# Minibinder mutants against a bacterial anti-sigma factor antagonist

Target, a bacterial anti-sigma factor antagonist: MLFASLVQKVMNPNPMKVHVDKDTVVVTGVTELVAANSFAFRDQVRATMSDSQRHIEIDLSGIHFIDSSGLGALIGLHKTTRGRNGLVRLLNPTPQVEQILQLTRTSRLFEVVKRAATSLPPA

Starting binder: NEEEEEERIFRKLFKEFIKILKKANKEEKVKLLRKFIKIIKDYSLKNLQYAIYILLEFFFDDGDNPEIFELLAELIKILMEKKEEEND

Predicted complex (target, then binder):
């Protein structure tokens, strides 16, 4: 069990997916935003943006750890979207990520969206 | 009162510090930020929150200096420690 977990981490170090939905770059599958991957994350998202994209949407539901490099990457993406009259939308940040955003007073830079996915009944 | 006056003084001094940072080269910015971290430990949680927000905006995407982000992580650690002291 532990050995297989280590092998999988080496083979799939960052399962992030980035795709375009009209004027928005959508990011899913992010599990960490730390010094090891934050600048690559930011650069990959920026490289996906053509002149037609001005918004970035990031699913944060799987992220339990973010450090200053990760926060810097998110702020850098905010700068990119602001220059294009867009915004960065952060979906379902964990309590740990929310605490960092609140303590650093950076939550005001983003559109934070919370969805109660586990509690929604069928229409 | 005394706490409100200290916050006003801190904000004035910090605005001057930012002006100095704007003129500094990359190496000078590291030295200045390191000195600031030594001083900021003695200030209130509100003053730390004010400073950290502005420093994060100031340093985002402006050259990707890893030493700067290590120092900003130290500031966030100090902020979290002060928050825990308040919430006992």
């Amino acid at each position: 069990m532990l050995f297989a977990s280590l092998v999988q981490k080496v083979m799939n170090p960052n399962p992030m997916k980035v795709h375009v939905d009209k004027d928005t770059v959508v990011v899913t599958g992010v599990t960490e935003l730390v010094a090891a991957n934050s600048f690559a994350f930011r650069d990959q998202v920026r490289a996906t943006m053509s002149d037609s994209q001005r918004h970035i949407e990031i699913d944060l539901s799987g992220i339990h750890f973010i450090d200053s490099s990760g926060l810097g990457a998110l702020i850098g993406l905010h700068k990119t979207t602001r220059g294009r009259n867009g915004l960065v939308r952060l979906l379902n940040p964990t309590p740990q990520v929310e605490q960092i955003l609140q303590l650093t007073r950076t939550s005001r830079l983003f559109e934070v969206v919370k969805r109660a996915a586990t509690s929604l009944p069928p229409a | 009162n005394e706490e409100e006056e200290e916050e006003r003084i801190f904000r004035k001094l910090f605005k001057e510090f930012i002006k100095i940072l704007k003129k500094a080269n990359k190496e000078e910015k590291v030295k200045l930020l390191r000195k600031f971290i030594k001083i900021i430990k003695d200030y209130s949680l509100k003053n730390l929150q004010y400073a950290i927000y502005i420093l994060l905006e100031f340093f985002f995407d402006d050259g990707d200096n890893p030493e700067i982000f290590e120092l900003l992580a130290e500031l966030i650690k100090i902020l979290m420690e002060k928050k825990e002291e308040e919430n006992d």

All structures and outcomes here come from computational prediction, and real binding may differ.

## 1. L56M

The starting binder is the first template, the best design so far against which a mutant is compared. L56M replaces a helix 3 leucine that rests against target L71 and I75. The edit is predicted to be deleterious, leaving no reliable binding mode. Flexible methionine may fill this hydrophobic site less snugly than leucine.

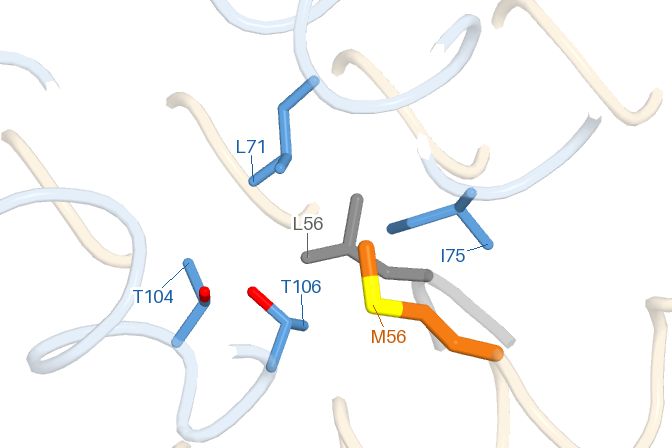
L56M near target L71 and I75, with the old side chain gray, the new one orange and target residues blue. Only one of the repeated predictions is pictured each time, with dashes for its possible hydrogen bonds; a bond that most other predictions lack is treated as absent in the text.

## 2. Y53S + D64I + M80W

Binder Y53 touches target R105, T106 and L109, loop residue D64 meets target F39 and forms a salt bridge with R42, and M80 grazes target L103. The combination is predicted to be deleterious, and its placement is uncertain. Losing the ring, losing the charge or adding bulk could each be responsible.

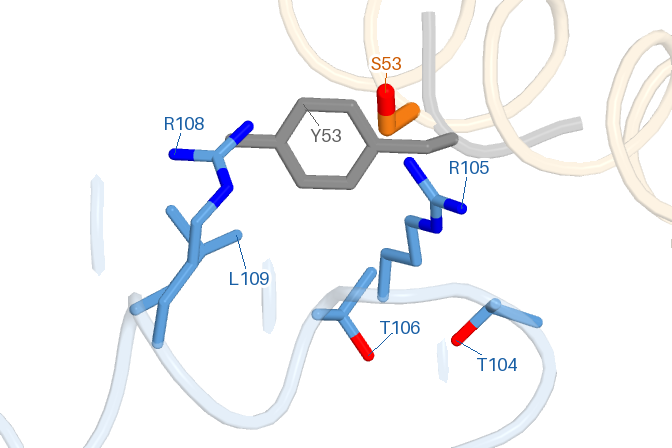
Y53S beside target R105, T106 and L109.

## 3. E57P + L72N + A73V

Binder E57 contacts target L109, while L72 and A73 in helix 4 only brush target S68. The predicted effect is deleterious, with no dependable complex. Proline could disrupt helix 3, although its effect cannot be separated from the other edits.

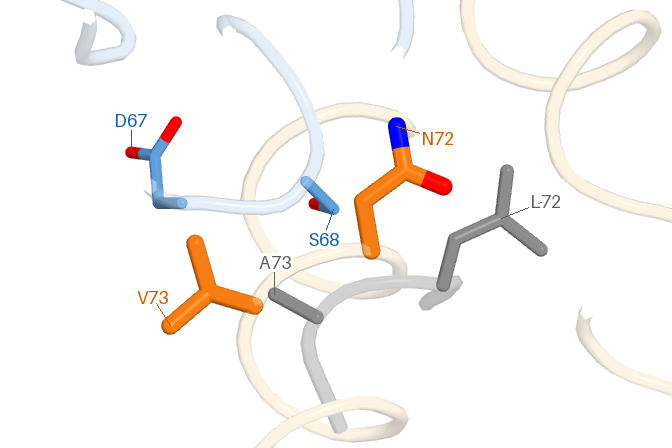
A73V and L72N near target D67 and S68.

## 4. Q49K

Q49, in binder helix 3, lies against target R105. Lysine here is predicted to be deleterious. The mutant finds no convincing position, possibly because the new positive charge repels the arginine.

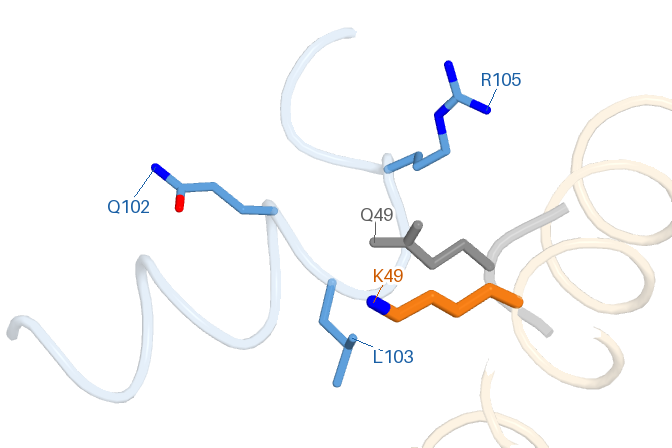
Q49K with target Q102, L103 and R105.

## 5. F69G + L79M + K83L

In binder helix 4, F69 contacts target F39 and G72 and shares a backbone hydrogen bond with S68. Binder L79 touches target L103 and T104, and K83 also reaches L103. Together the edits are predicted to be deleterious, and the interface is unresolved. Removing the aromatic ring is a plausible cause, but it is not tested alone.

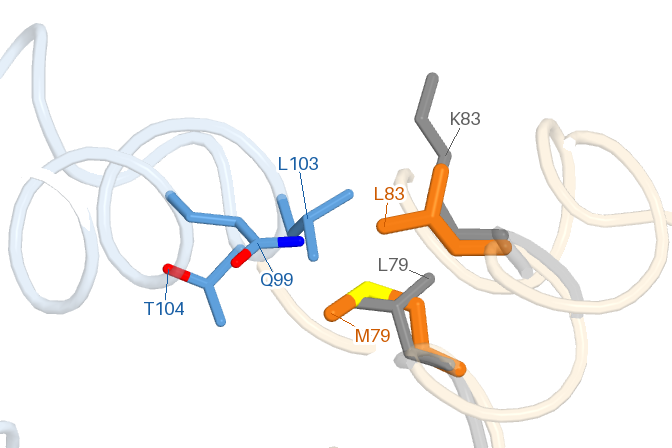
L79M and K83L near target L103 and T104, with the mutant superimposed on the template's pose.

## 6. Y53Q + L56Q + F69Q

Glutamine replaces binder Y53 (against target R105, T106 and L109), L56 (against L71 and I75) and F69 (against F39, S68 and G72). This mutant is predicted to be deleterious and cannot be placed reliably. Polar amides probably substitute poorly for this much nonpolar surface.

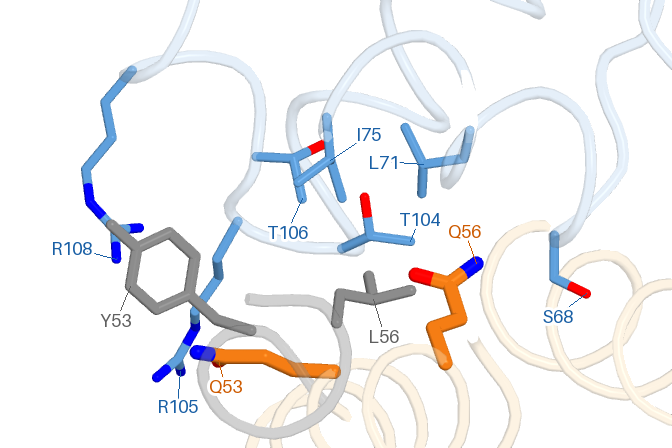
Y53Q and L56Q with target L71, I75, R105 and T106.

## 7. K83N

Binder K83 leans on target L103. The change to asparagine is predicted to be neutral, so the template is retained. N83 still touches L103, while binder I76 loses target S68. Neither the length nor the charge of lysine appears essential.

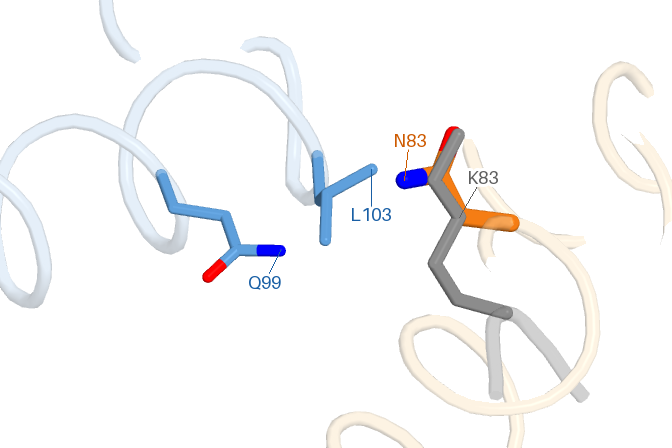
K83N beside target Q99 and L103.

## 8. I76M

Binder I76, in helix 4, contacts target S68 and T104. Methionine is predicted to be beneficial, and this mutant becomes the template. M76 lies against target D67 and S68, binder L56 gains contact with S68, and binder F69 now rests on S68 and S69. The longer, unbranched side chain may let the binder settle more closely around this part of the target.

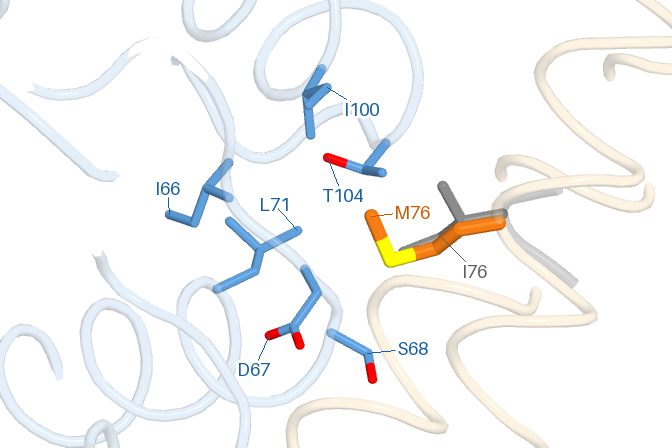
I76M among target D67, S68, L71 and T104.

## 9. G63M

G63, in the binder loop between helices 3 and 4, just grazes target F39. The edit is predicted to be strongly deleterious, and no credible binding mode remains. In this template, the loop may depend on glycine's backbone freedom or small size.

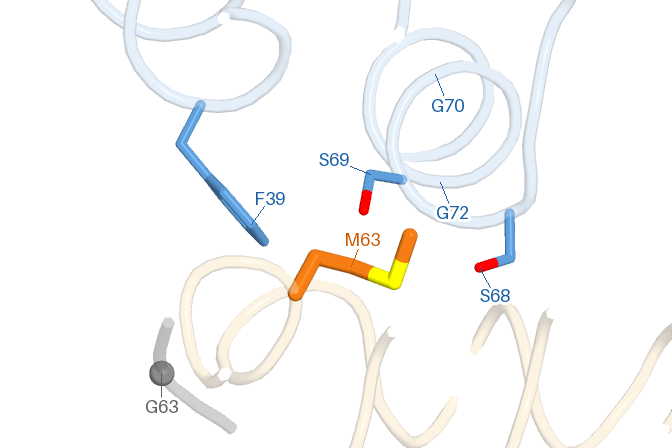
G63M near target F39, S68 and S69, with the mutant superimposed on the template's pose.

## 10. Q49N

In the current template, binder Q49 lies against target R105 and hydrogen bonds both to it and to the L103 backbone. Shortening it to asparagine is predicted to be strongly deleterious. The complex becomes uncertain, perhaps because the amide no longer reaches its partners.

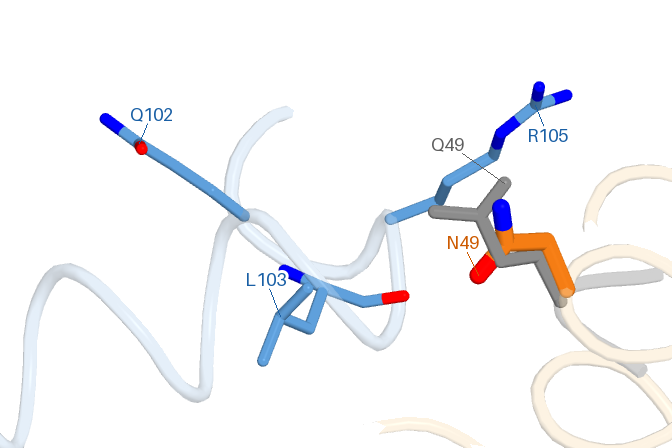
Q49N with target Q102, L103 and R105.

## 11. Y53N

Binder Y53 now covers target T106 and L109. A deleterious effect is predicted for asparagine, with no trustworthy placement. The site probably needs a large ring, consistent with the earlier mutants carrying serine or glutamine here.

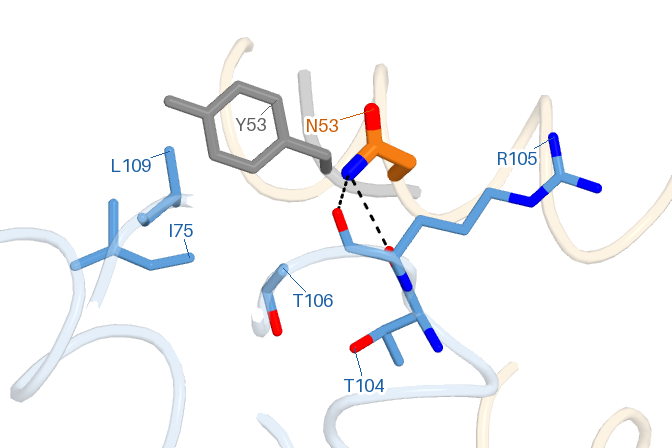
Y53N beside target R105, T106 and L109.

## 12. Q49Y + L56I + F69R

Binder Q49 hydrogen bonds to target L103 and R105, L56 touches target S68, L71 and I75, and F69 meets target F39, S68 and S69. The set is predicted to be strongly deleterious and yields no well-defined complex. It removes an amide, shifts a side-chain branch and puts a charge in a phenyl ring's place, any of which might matter.

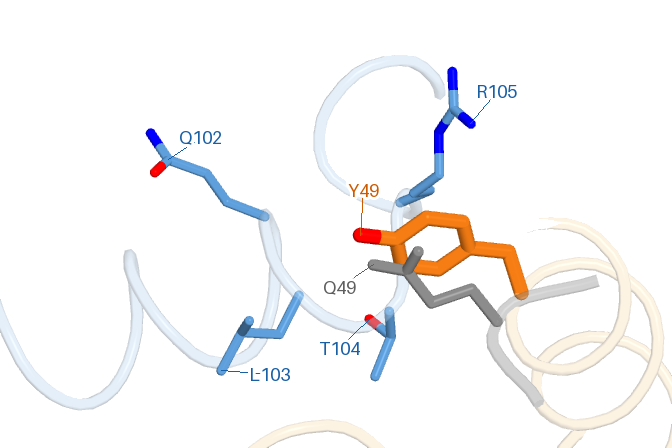
Q49Y with target L103, T104 and R105.

## 13. L21M + E57V + F60A

Binder L21, in helix 1, has no stable target contact. Binder E57 now touches target K79, and loop residue F60 spans target F39, R42, G72, A73 and G76. The combination is predicted to be strongly beneficial, and all three edits enter the template.

V57 contacts target I75, A60 contacts G72 and I75, and each shares a backbone hydrogen bond with K79. M21 stays off the interface. Binder Y53 gains target R105 and R108, and binder D61 forms a salt bridge with target R42. A close approach between the like charges of binder R11 and target R105 disappears, as does binder L79's contact with T104. Smaller nonpolar side chains may allow a closer approach to the target helix, but no edit can be credited individually.

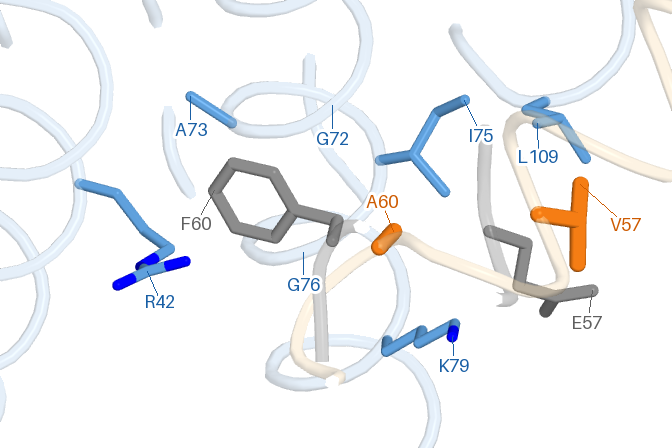
F60A and E57V with target R42, G72, I75, G76 and K79.

## 14. K35D

K35, in binder helix 2, makes no lasting contact with the target. Reversing its charge is predicted to be neutral, and the edit is not kept. D35 is also off the interface, which probably explains the tolerance.

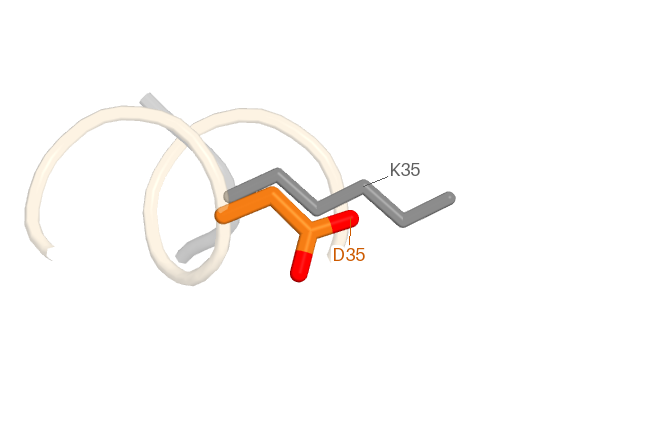
K35D, with no target residue close enough to be drawn.

## 15. A60P

Binder A60 touches target G72 and I75 and has a backbone hydrogen bond with K79. Proline is predicted to be strongly deleterious. P60 keeps the G72 and I75 contacts but loses the hydrogen bond, suggesting that its rigid ring forces an unsuitable loop geometry.

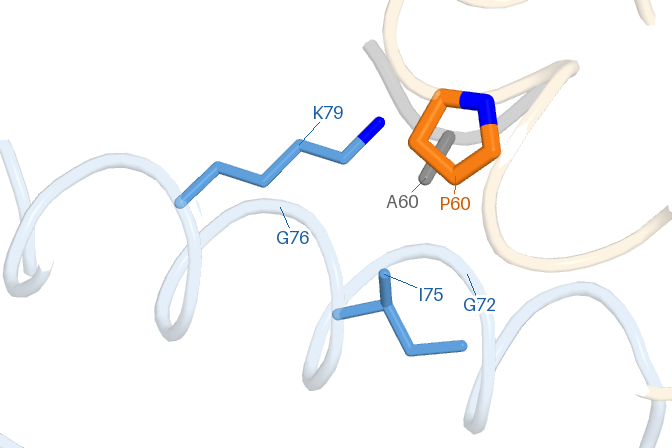
A60P beside target G72, I75 and K79.

## 16. K46S + D61E + G63M

Binder K46 skims target R105, D61 forms salt bridges with target R42 and R46, and G63 now has no consistent contact. These edits are predicted to be deleterious, and the template stands.

S46 and E61 preserve their predecessors' contacts. M63 reaches target S68 and S69, so methionine can fit here in this background. Binder F69 gains target A35 and L79 regains T104. However, binder I52 loses T104, A60 loses its hydrogen bond with K79, D64 loses its salt bridge with R42, and binder R11 again nears target R105. A shifted loop may cost more than the new contacts return, though the responsible edit is unclear.

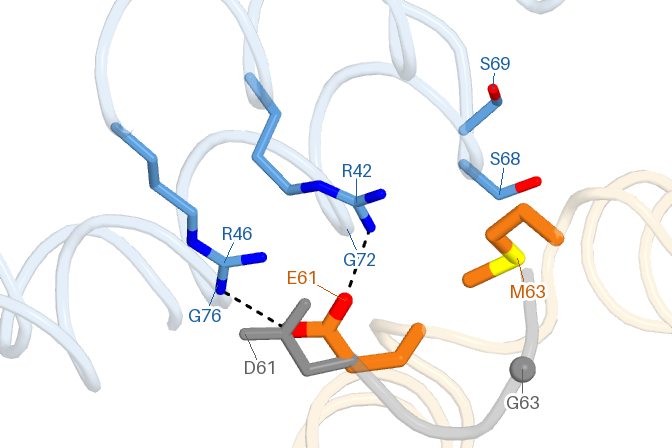
D61E and G63M with target R42, R46, S68 and S69.

## Best design and target preferences

The best design carries L21M + E57V + F60A + I76M. Together these edits are predicted to be strongly beneficial relative to the start, and the interface is modelled with confidence.

Final binder: NEEEEEERIFRKLFKEFIKIMKKANKEEKVKLLRKFIKIIKDYSLKNLQYAIYILLVFFADDGDNPEIFELLAELMKILMEKKEEEND

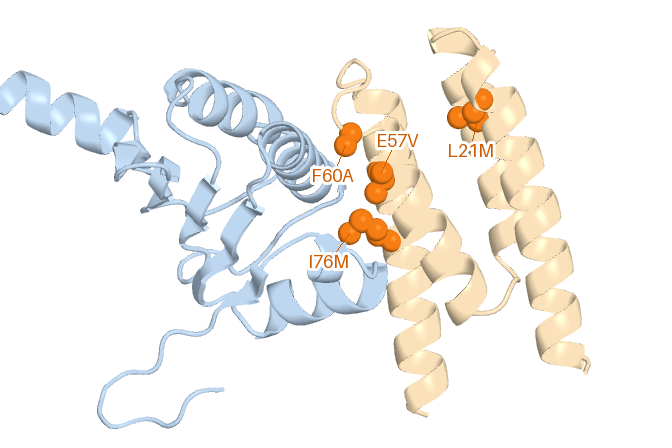
The final complex, with the target pale blue, the binder pale orange and side chains that differ from the start as orange spheres.

The predictions favor a nonpolar center, with binder L56 and M76 against target S68, L71 and T104, and an aromatic F69 against target F39, S68, S69 and G72. Binder I52 adds contact with T104, while L79, M80 and residue 83 line target L103. Near target R105, the preference is for a neutral amide with glutamine's reach at binder position 49 and a large ring at 53.

Along target G72, I75 and K79, the compact pair V57 and A60 is favored, although it is tested only together with L21M. Acidic binder D61 and D64 complement target R42, with D61 also reaching R46.

The predictions argue against lysine or asparagine at binder position 49, small polar residues at 53, methionine at 56 or 63, and proline at 60. Asparagine at 83 and aspartate at 35 appear tolerated but offer no predicted gain.